Q: Here are the two sequences. The target is a Knr4/Smi1-like domain-containing protein from Desulfovibrio, and the sequence shown may be only one domain of it.
Target: MPENIPTSPASSVAAAPGASNAPEDPAKRALQALLPEFYAAVGEFEDLKAAPGLSPEAVAALEKKLEFGFSKELRELLTRCAAVSMAGLSVKAAEFGPIVMPGSDALIIGEFYLYNPGDRLLMLPDDPAVYYLEQRNGAITKMADGVFNFFNKTLVKYLYSD
The binder is a 73-residue minibinder with three helices.
Starting binder: RKLSRRFIRMIANYLIYKALKSSGPNNEEAFEKALEVFRKYLKKAGIDEDEAEEFVELFKEIYEERVKEKLSQ

Predicted starting complex, target first:
């Protein structure tokens, strides 16, 4: 069956209370605006949580702390929504951390237990792509060309396609 | 909207990860609690009893496999 995805809320008209399916939580509203296909797919899942965005200064401070330059799309996500999580999937700025692997400057950005418990999402320096890390064997697989594509396309495909 | 097998597997992986992290591999009470929560997820997702038992078997398989890996260190 074709998916019934709501029209993008890019309209100049601000969402009024009760005027649409816009969430009451400002962080979820920001997530819906930024990642509309993802939110259309999982927005009613009761375990979905979102946190307020970071200031641009806080994002820059985090980049310095981690010694890792974020992609444009990752910075946009974090300034709109600093954390998104649901059972088995999370991207939380507070939990970002460098991975200690030989010859790697990879950054862990999240959890994605698609295949196994404890599997991770990671990003590489100067690379906008999102990668999947199997904790069991260290295997790394490209999941998407960018953060928005990961949430709006890859996740939606895996979570609702047979 | 029906959840895919992958989505259900992701939920199982999540619950198993939490159970093993908090209680270790040889805790039958923690397993039964995690399975109880998994069944609640299936019910909220609108999965009927017959189909739910197939996913319960998947949950048990993932749990047993993960325990075996942790004990083989």
């Amino acid at each position: 069956m074709p998916e019934n995805i709501p029209t993008s809320p890019a309209s100049s008209v601000a969402a009024a209370p009760g005027a649409s399916n816009a969430p009451e939580d400002p962080a979820k509203r920001a997530l819906q605006a930024l990642l509309p296909e993802f939110y259309a797919a999982v927005g009613e899942f009761e375990d979905l949580k979102a946190a307020p965005g970071l200031s641009p200064e806080a994002v820059a401070a985090l980049e310095k702390k981690l010694e890792f330059g974020f992609s444009k799309e990752l910075r946009e996500l974090l300034t709109r929504c600093a954390a998104v999580s649901m059972a088995g999937l999370s991207v939380k700025a507070a939990e970002f951390g460098p991975i200690v692997m030989p010859g790697s400057d990879a950054l862990i950005i999240g959890e994605f237990y698609l295949y196994n418990p404890g599997d991770r999402l990671l990003m590489l320096p100067d690379d906008p792509a999102v990668y999947y890390l199997e904790q069991r064997n260290g295997a790394i697989t490209k999941m998407a060309d960018g953060v928005f594509n990961f949430f709006n396309k890859t996740l939606v495909k895996y979570l609702y396609s047979d | 909207r029906k959840l895919s097998r992958r989505f259900i597997r992701m939920i199982a992986n999540y619950l198993i990860y939490k159970a093993l992290k908090s209680s270790g591999p040889n805790n039958e009470e923690a397993f039964e609690k995690a399975l109880e929560v998994f069944r609640k997820y299936l019910k909220k997702a609108g999965i009927d009893e017959d189909e739910a038992e197939e996913f319960v078997e998947l949950f048990k398989e993932i749990y047993e496999e993960r325990v075996k890996e942790k004990l083989s260190q």
Where on the target does it sit?

A: Mostly on three neighbouring stretches of the target: the loop Y113 to G118, the loop residues A87 and G88, and the chain's end, from helix residues L155 to Y160 into the tail residues S161 and D162. Helix 1 of the binder and the short loop before it cover most of this. Helix 2 reaches the target's acidic E46 and D47, and helix 3 passes near P117 and the positively charged R136. Structures and outcomes alike are computed, not measured: a computational model scores each predicted interface, and whether any design really binds is unknown.

Q: Take a first candidate with four mutations together: S4G in the loop before helix 1, Y17F in helix 1, Y41F in helix 2 and E69I in helix 3. Does this make it a weaker binder of the target?

A: Yes, a much weaker one, by prediction, so the starting design remains the best design so far. In that design, S4's side chain hydrogen-bonds to the target's backbone at Y158 and L159, Y17 lies against Y113, P117 and G118, Y41 hydrogen-bonds to D47, and E69 pairs with R136. The candidate has no reliably predicted placement, so its new contacts can't be read. Glycine, phenylalanine and isoleucine can't replace the polar side-chain bonds at 4, 41 and 69, which may contribute, but the four mutations can't be separated.

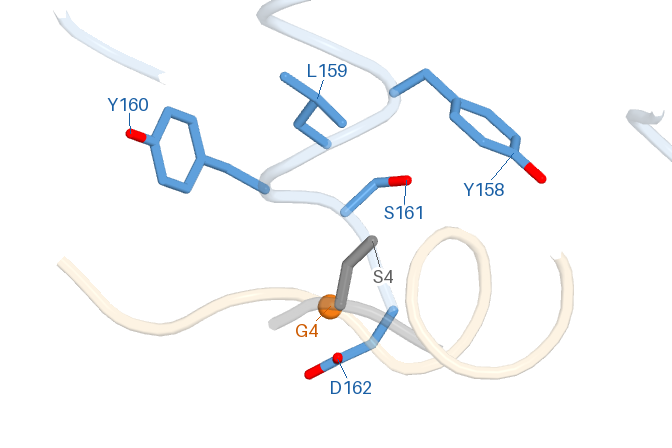
S4G, one of the four mutations, with the old side chain in gray, the new one in orange and the target's Y158, L159, Y160, S161 and D162 in blue. Each close-up shows one of several predicted models, with close polar atoms joined by dashes; some don't hold up in repeat predictions, and the text doesn't count them.

Q: Now N13W, in the middle of helix 1. Would you keep it or drop it?

A: Drop it; predicted binding suffers badly. N13's side chain hydrogen-bonds to the target's backbone at Y113 and Y115 while resting against Y113, N116 and P117. W13 still lies on Y115, N116 and P117, but both hydrogen bonds are gone. The disturbance spreads: the binder's R9 loses its bond to the backbone of Y115, and Y17 loses Y113 and G118. A new backbone bond between the binder's K2 and the target's S161 doesn't make up for this. Probably the large tryptophan can't stand in for a compact side chain that satisfies exposed backbone.

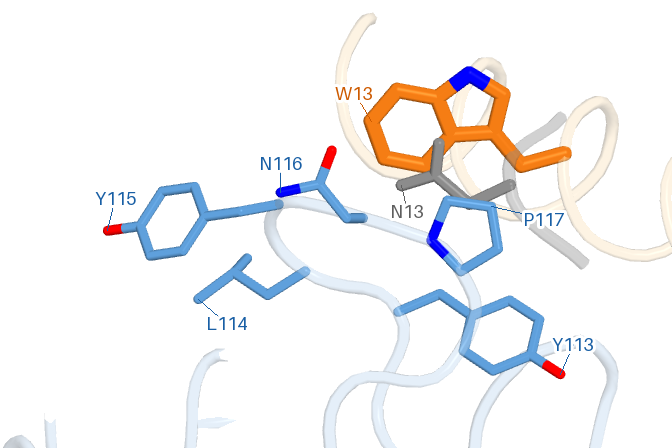
N13W beside the target's Y113, L114, Y115, N116 and P117.

Q: Near the start of helix 1, R6 rests against the target's L114 and Y158. Is R6S likely to strengthen binding?

A: Yes, likely, and by a clear margin. The best design so far now carries R6S. The contacts alone don't explain the gain, since the short serine hardly reaches L114 or Y158 and nothing else appears in exchange. One possible reading is that a bulky, charged arginine was poorly suited to a spot beside leucine and tyrosine.

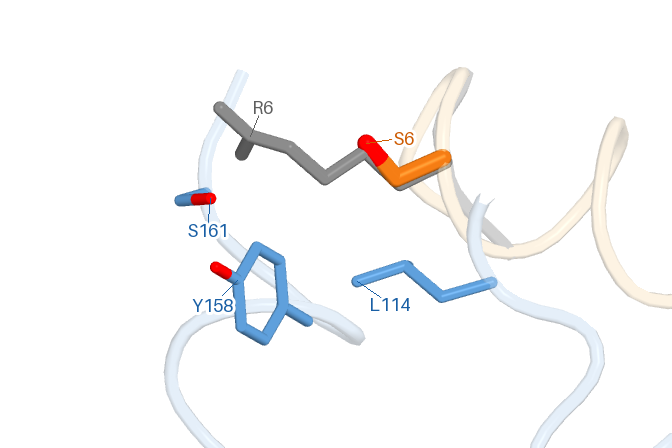
R6S beside the target's L114, Y158 and S161.

Q: N27S changes the loop after helix 1. Is binding impaired by it?

A: No, it's preserved, according to the prediction; the candidate comes out about level and isn't carried forward. Neither N27 nor S27 has a steady contact with the target. Swapping one small polar side chain for another away from the interface would be expected to matter little.

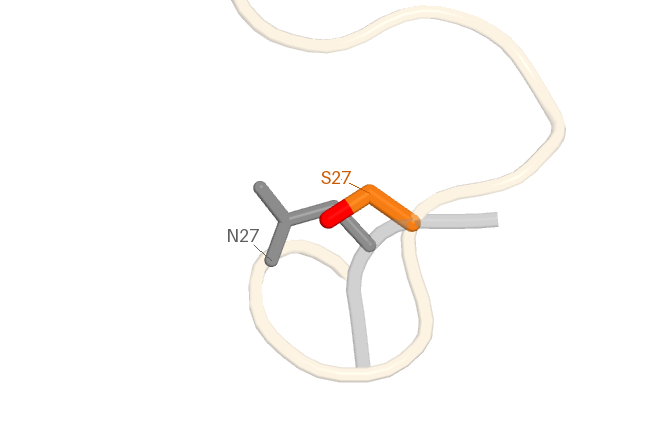
N27S, with no target residue close enough to be drawn.

Q: Back in helix 1, Y14 lies against the target's A87, G88 and Y113. Does Y14D damage the interface?

A: Yes, predicted binding suffers heavily, and Y14 stays. Locally the swap doesn't look so bad: D14 still touches all three residues, and its side chain adds a hydrogen bond to the backbone of G88. The binder's R66 also comes to rest on P117. The visible loss is one turn away, where R9 no longer bonds to the backbone of Y115. That may be part of the cost, though the contacts don't fully account for so large a drop.

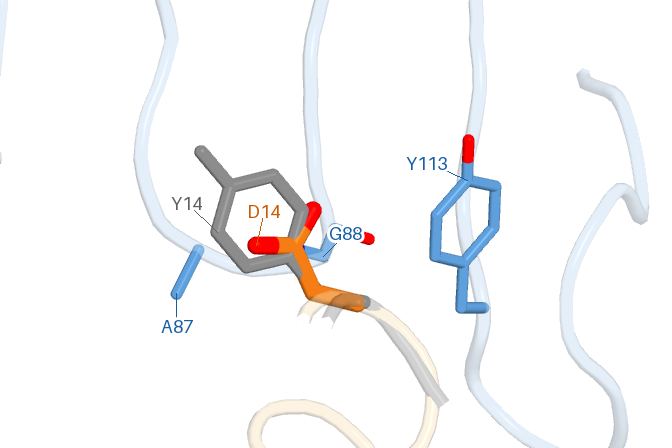
Y14D beside the target's A87, G88 and Y113.

Q: That brings up R9 itself. Would R9S tighten or loosen the grip on the target?

A: Loosen it, by prediction, and plainly, so R9 stays. The arginine's side chain hydrogen-bonds to the target's backbone at Y115; S9 has no steady contact at all. Serine is polar too, but probably too short to reach. Elsewhere, R66 gains contact with P117 while Y41 loses its contact with D47.

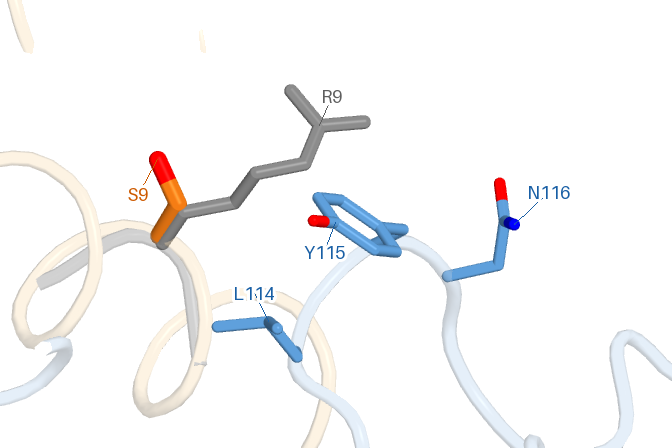
R9S beside the target's L114, Y115 and N116.

Q: Further along helix 1, Y17 sits against the target's Y113, P117 and G118. Does Y17M make the design a weaker binder?

A: Yes, much weaker in the model's estimate, and it's dropped. M17 keeps P117 but loses Y113 and G118. Three side-chain hydrogen bonds to the target's backbone also vanish: R9's to Y115, and N13's to Y113 and Y115. A new bond from R66 to N116 doesn't compensate. Methionine is greasy but not aromatic, so it probably can't replace the tyrosine's broad, flat face here.

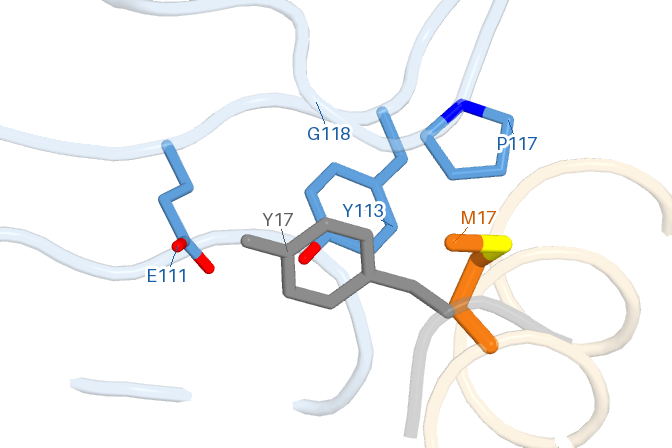
Y17M beside the target's E111, Y113, P117 and G118.

Q: On helix 3, E65 forms a salt bridge with the target's R136. Would you keep E65R or drop it?

A: Either way; predicted binding doesn't shift, so the best design so far stays unchanged. R65 gives up the salt bridge and puts a like charge close to R136, which should be unfavourable. In return it hydrogen-bonds to N116. Over on helix 1, R9 switches its bond from the backbone of Y115 to that of L114 and now rests against Y115. The gains and losses seem to cancel.

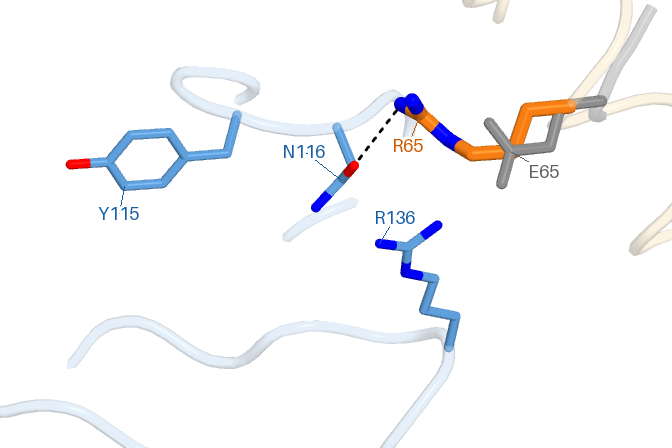
E65R beside the target's Y115, N116 and R136.

Q: M10, in helix 1, is surrounded by the target's G88, F112, Y113 and L159. Is M10Q likely to strengthen binding?

A: No, it probably weakens it a great deal, so M10 stays. Q10 touches only L114, with a hydrogen bond to its backbone, and all four of methionine's contacts are lost. The binder also shifts on the target: S4 loses its bond to the backbone of L159, and F7 loses F45 and M86. New contacts from I11 to A87 and from K44 to F45 don't rescue it. A likely reason is that a polar glutamine is a poor match for a largely nonpolar pocket.

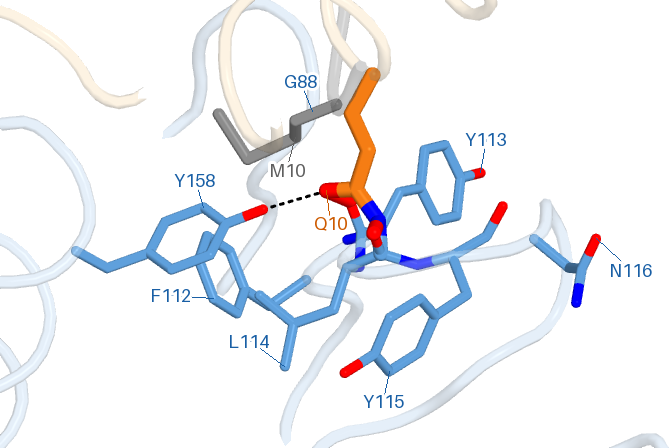
M10Q beside the target's G88, F112, Y113, L114, Y115, N116 and Y158.

Q: The next candidate combines R1I, in the loop before helix 1, with F7M, N13V and I16Y in helix 1. Is binding impaired?

A: Yes, severely, by prediction, and the set is dropped. In the best design so far, R1 hydrogen-bonds to Y160 and lies against it, F7 rests on F45, M86 and L159, N13 holds the backbone of Y113 and Y115, and I16 only grazes P117. The candidate gets no trustworthy placement, so there are no new contacts to compare. Valine's side chain can't form N13's hydrogen bonds, which may matter, but the blame can't be divided among four mutations.

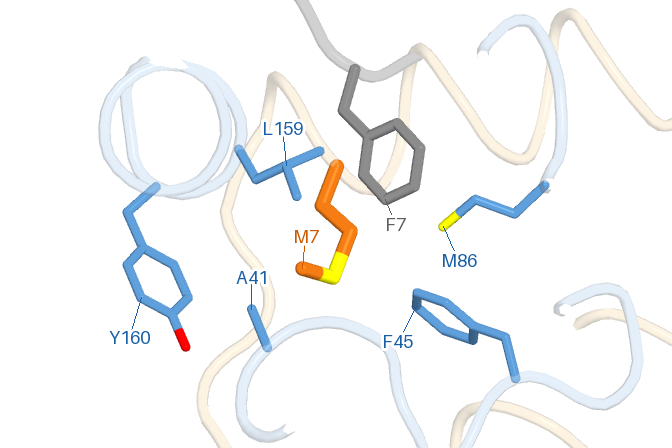
F7M, one of the four mutations, beside the target's A41, F45, M86, L159 and Y160.

Q: Then take R1I alone. Does it damage the interface?

A: No, binding likely holds at about the same level, and R1 stays in the best design so far. I1 loses the hydrogen bond to the target's Y160 but still rests against that residue. The remaining nonpolar contact may be enough at this outer position. So the result for the group of four isn't readily pinned on R1I.

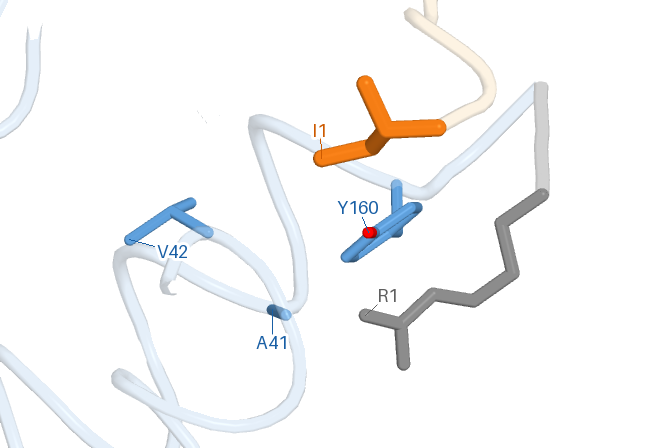
R1I beside the target's A41, V42 and Y160, with the old binder laid onto the new pose.

Q: Return to position 17 with a branched side chain. Would Y17I tighten or loosen the grip?

A: Loosen it, and by a lot, the model predicts. The tyrosine stays. As with methionine, I17 keeps P117 but loses Y113 and G118, and the backbone bonds made by R9 and N13 disappear too. Two different nonpolar side chains now fall short in the same way, which strengthens the inference that an aromatic ring is wanted here.

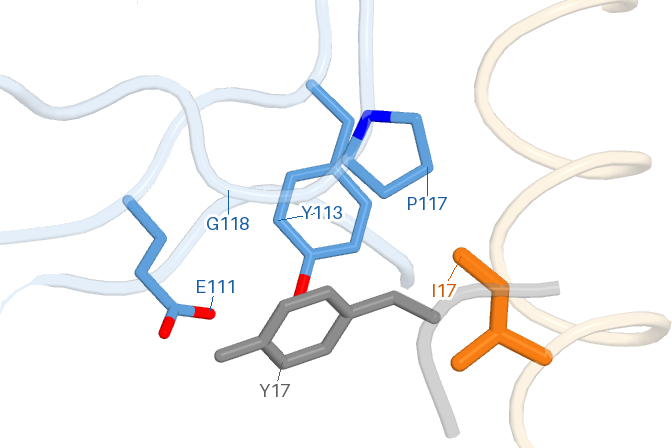
Y17I beside the target's E111, Y113, P117 and G118.

Q: And position 14 with the same residue: does Y14I make this a weaker binder?

A: Yes, far weaker, by prediction, so Y14 remains. The tyrosine's contacts with the target's A87, G88 and Y113 can't be compared with isoleucine's, because the candidate has no dependable predicted placement. Isoleucine is smaller and lacks an aromatic ring, which may be part of the trouble, but the contacts can't confirm it.

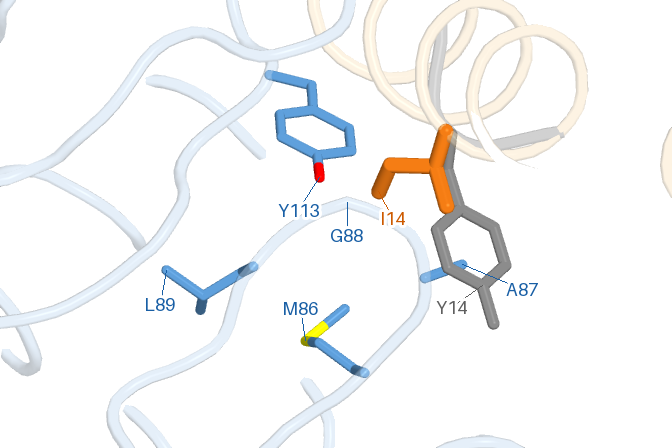
Y14I beside the target's M86, A87, G88, L89 and Y113, with the variant laid onto the earlier design's pose.

Q: On helix 3, R66 just grazes the target's P117. Would you keep R66E or drop it?

A: Keep it; predicted binding improves clearly. The best design so far now carries R6S and R66E. E66 settles against P117 and forms a salt bridge with the target's R136. There is a price: E69 gives up its own salt bridge with R136, and Y41 loses contact with D47. The likely benefit is charge, since a negative side chain replaces a positive one near a positive residue of the target.

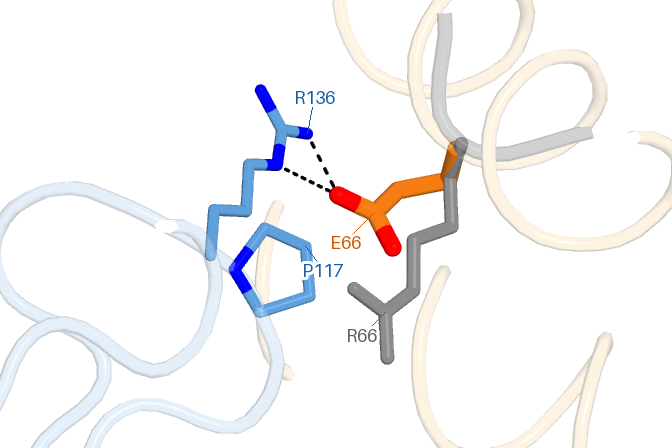
R66E beside the target's P117 and R136.

Q: Now four mutations at once: F7G and Y14D in helix 1, V37T in helix 2 and E65R in helix 3. Is this combination likely to strengthen binding?

A: Yes, likely, and clearly. All four are carried forward, joining R6S and R66E. F7's packing against F45, M86, L159 and Y160 is lost, but G7 forms a backbone-to-backbone hydrogen bond with Y158. D14 keeps A87 and G88, loses Y113, and its side chain bonds to the backbone of G88. R65 bonds to N116 despite sitting near the like-charged R136, and position 37 has no steady contact before or after. Around them, L3 gains L159, S6 gains Y158, and M10 trades Y113 for L114.
Y14D alone was strongly unfavourable in an earlier design, and E65R alone was neutral. The benefit therefore belongs to the combination in this setting, and the contacts don't show which mutation drives it.

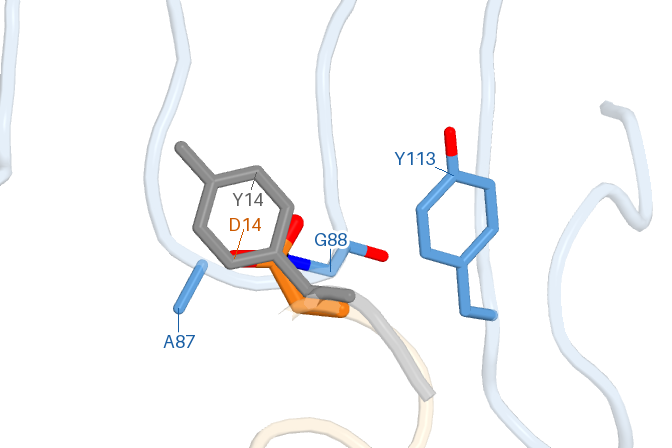
Y14D, one of the four mutations, beside the target's A87, G88 and Y113.

Q: Another set of four: L3G in the opening loop, S6F and D14F in helix 1, and I62L in helix 3. Is binding impaired?

A: Yes, heavily, according to the prediction, and none of the four is kept. G3 hardly touches the target, where L3 rested on L159 and Y160. F6 covers more than S6 did, reaching L114, Y115 and Y158. F14 regains Y113 but loses D14's bond to the backbone of G88, and L62 loses P117. Further off, S4 drops its bond to the backbone of L159, R5's backbone drops its bond to D162, and K44 loses its salt bridge with E46. Added aromatic surface doesn't seem to offset these losses, though no single mutation can be blamed.

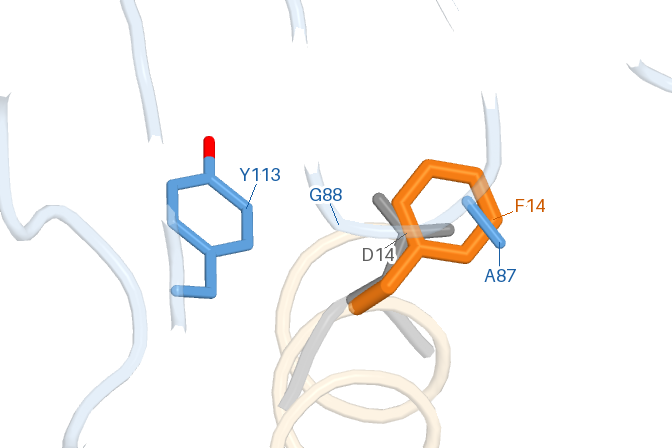
D14F, one of the four mutations, beside the target's A87, G88 and Y113.

Q: K44, in helix 2, pairs with the target's E46. Does K44R damage the interface?

A: No, binding likely holds, at about the same level, and K44 is retained. R44 keeps the positive charge but only grazes E46, so the salt bridge is lost. R65 picks up a contact with R136. The pairing with E46 seems to add little to predicted strength.

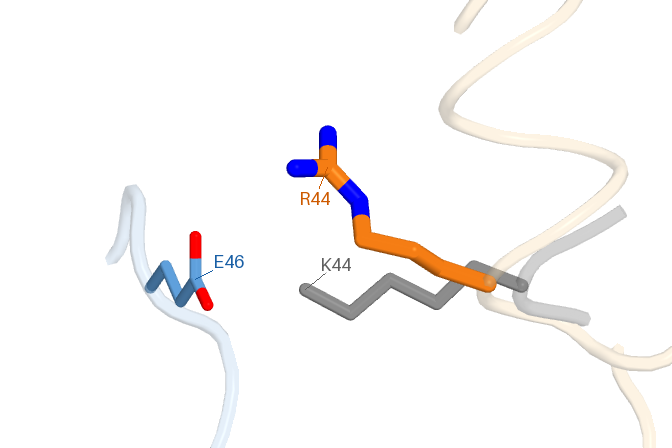
K44R beside the target's E46.

Q: At the far end of helix 3, E69 pairs with the target's R136. Would E69K tighten or loosen the grip?

A: Neither, likely; the two come out about equal, and E69 stays. K69 loses the salt bridge and makes no steady contact. Reversing the charge might be expected to hurt, but at this outer position the prediction barely responds.

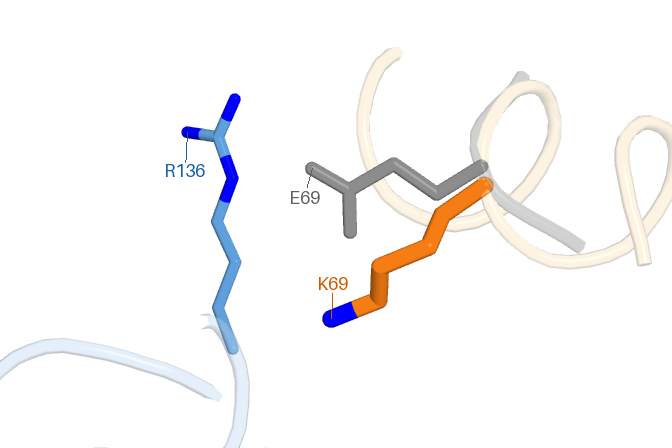
E69K beside the target's R136.

Q: One more aromatic at position 13: does N13Y make this a weaker binder?

A: Yes, plainly weaker, by prediction, so N13 stays. Y13 touches more of the target than N13 did, spanning Y113 through P117, and it keeps a side-chain bond to the backbone of Y115. It loses the one to Y113, however. R9 also loses its bond to the backbone of Y115, S6 loses Y158, and I62 loses P117. The wider contact probably costs more in neighbouring interactions than it returns.

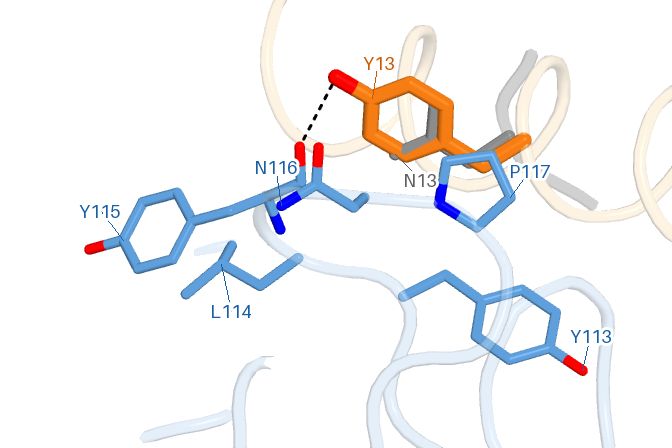
N13Y beside the target's Y113, L114, Y115, N116 and P117.

Q: So which design is the overall best, and what does it carry?

A: The one with R6S, F7G, Y14D, V37T, E65R and R66E. It is predicted to bind far better than the starting design.
Overall best binder: RKLSRSGIRMIANDLIYKALKSSGPNNEEAFEKALETFRKYLKKAGIDEDEAEEFVELFKEIYEREVKEKLSQ

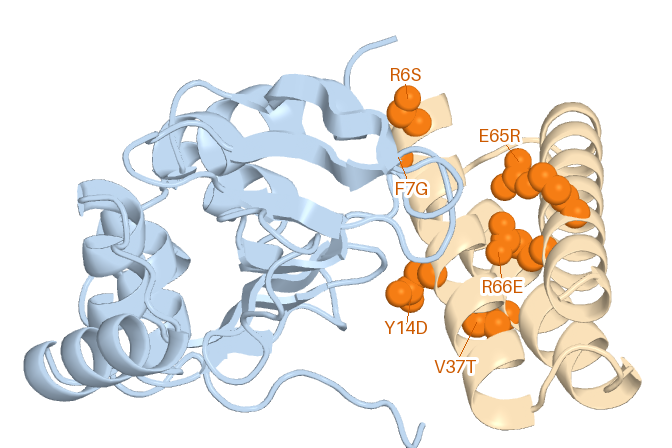
The whole final complex, with the target in pale blue, the binder in pale orange and the side chains that differ from the start as orange spheres.

Q: What does this target want from a binder?

A: The predictions favor a first helix that satisfies the exposed backbone of the target's Y113 to G118 loop. Position 13 wants a compact side chain that can hydrogen-bond to Y113 and Y115: asparagine outdoes tryptophan and tyrosine, despite their larger surfaces. Position 9 wants a long side chain that reaches the backbone nearby, as arginine does and serine doesn't. Position 17 favors tyrosine over methionine or isoleucine; phenylalanine appeared only within a losing group, so it remains unresolved. Position 10 wants a nonpolar side chain such as methionine, not glutamine.

Position 14 depends on its surroundings. Aspartate alone hurt an earlier design, yet it belongs to the combination that helped later. Isoleucine did badly alone, and phenylalanine was part of a losing set. At position 6, small serine is favored over arginine, while phenylalanine was tested only in that same losing set. Glycine at 7 came with the helpful combination, so its own value is unknown.

Near R136, a glutamate at position 66 is favored over arginine. That isn't a rule for the whole helix, since charge reversals at 65 and 69 were neutral on their own. Positions 1, 27 and 44 also tolerated the single mutations tried. In the final design, S4 and R5 hold the end of the target's chain and L3 packs beside them, but changes at 3 and 4 were tested only in groups, so their separate worth is uncertain.

What to avoid, then, is trading helix 1's backbone hydrogen bonds for bulk, placing a polar side chain at position 10, or judging a mutation by its own contacts alone. Several of the poorest predictions came with losses at neighbouring residues.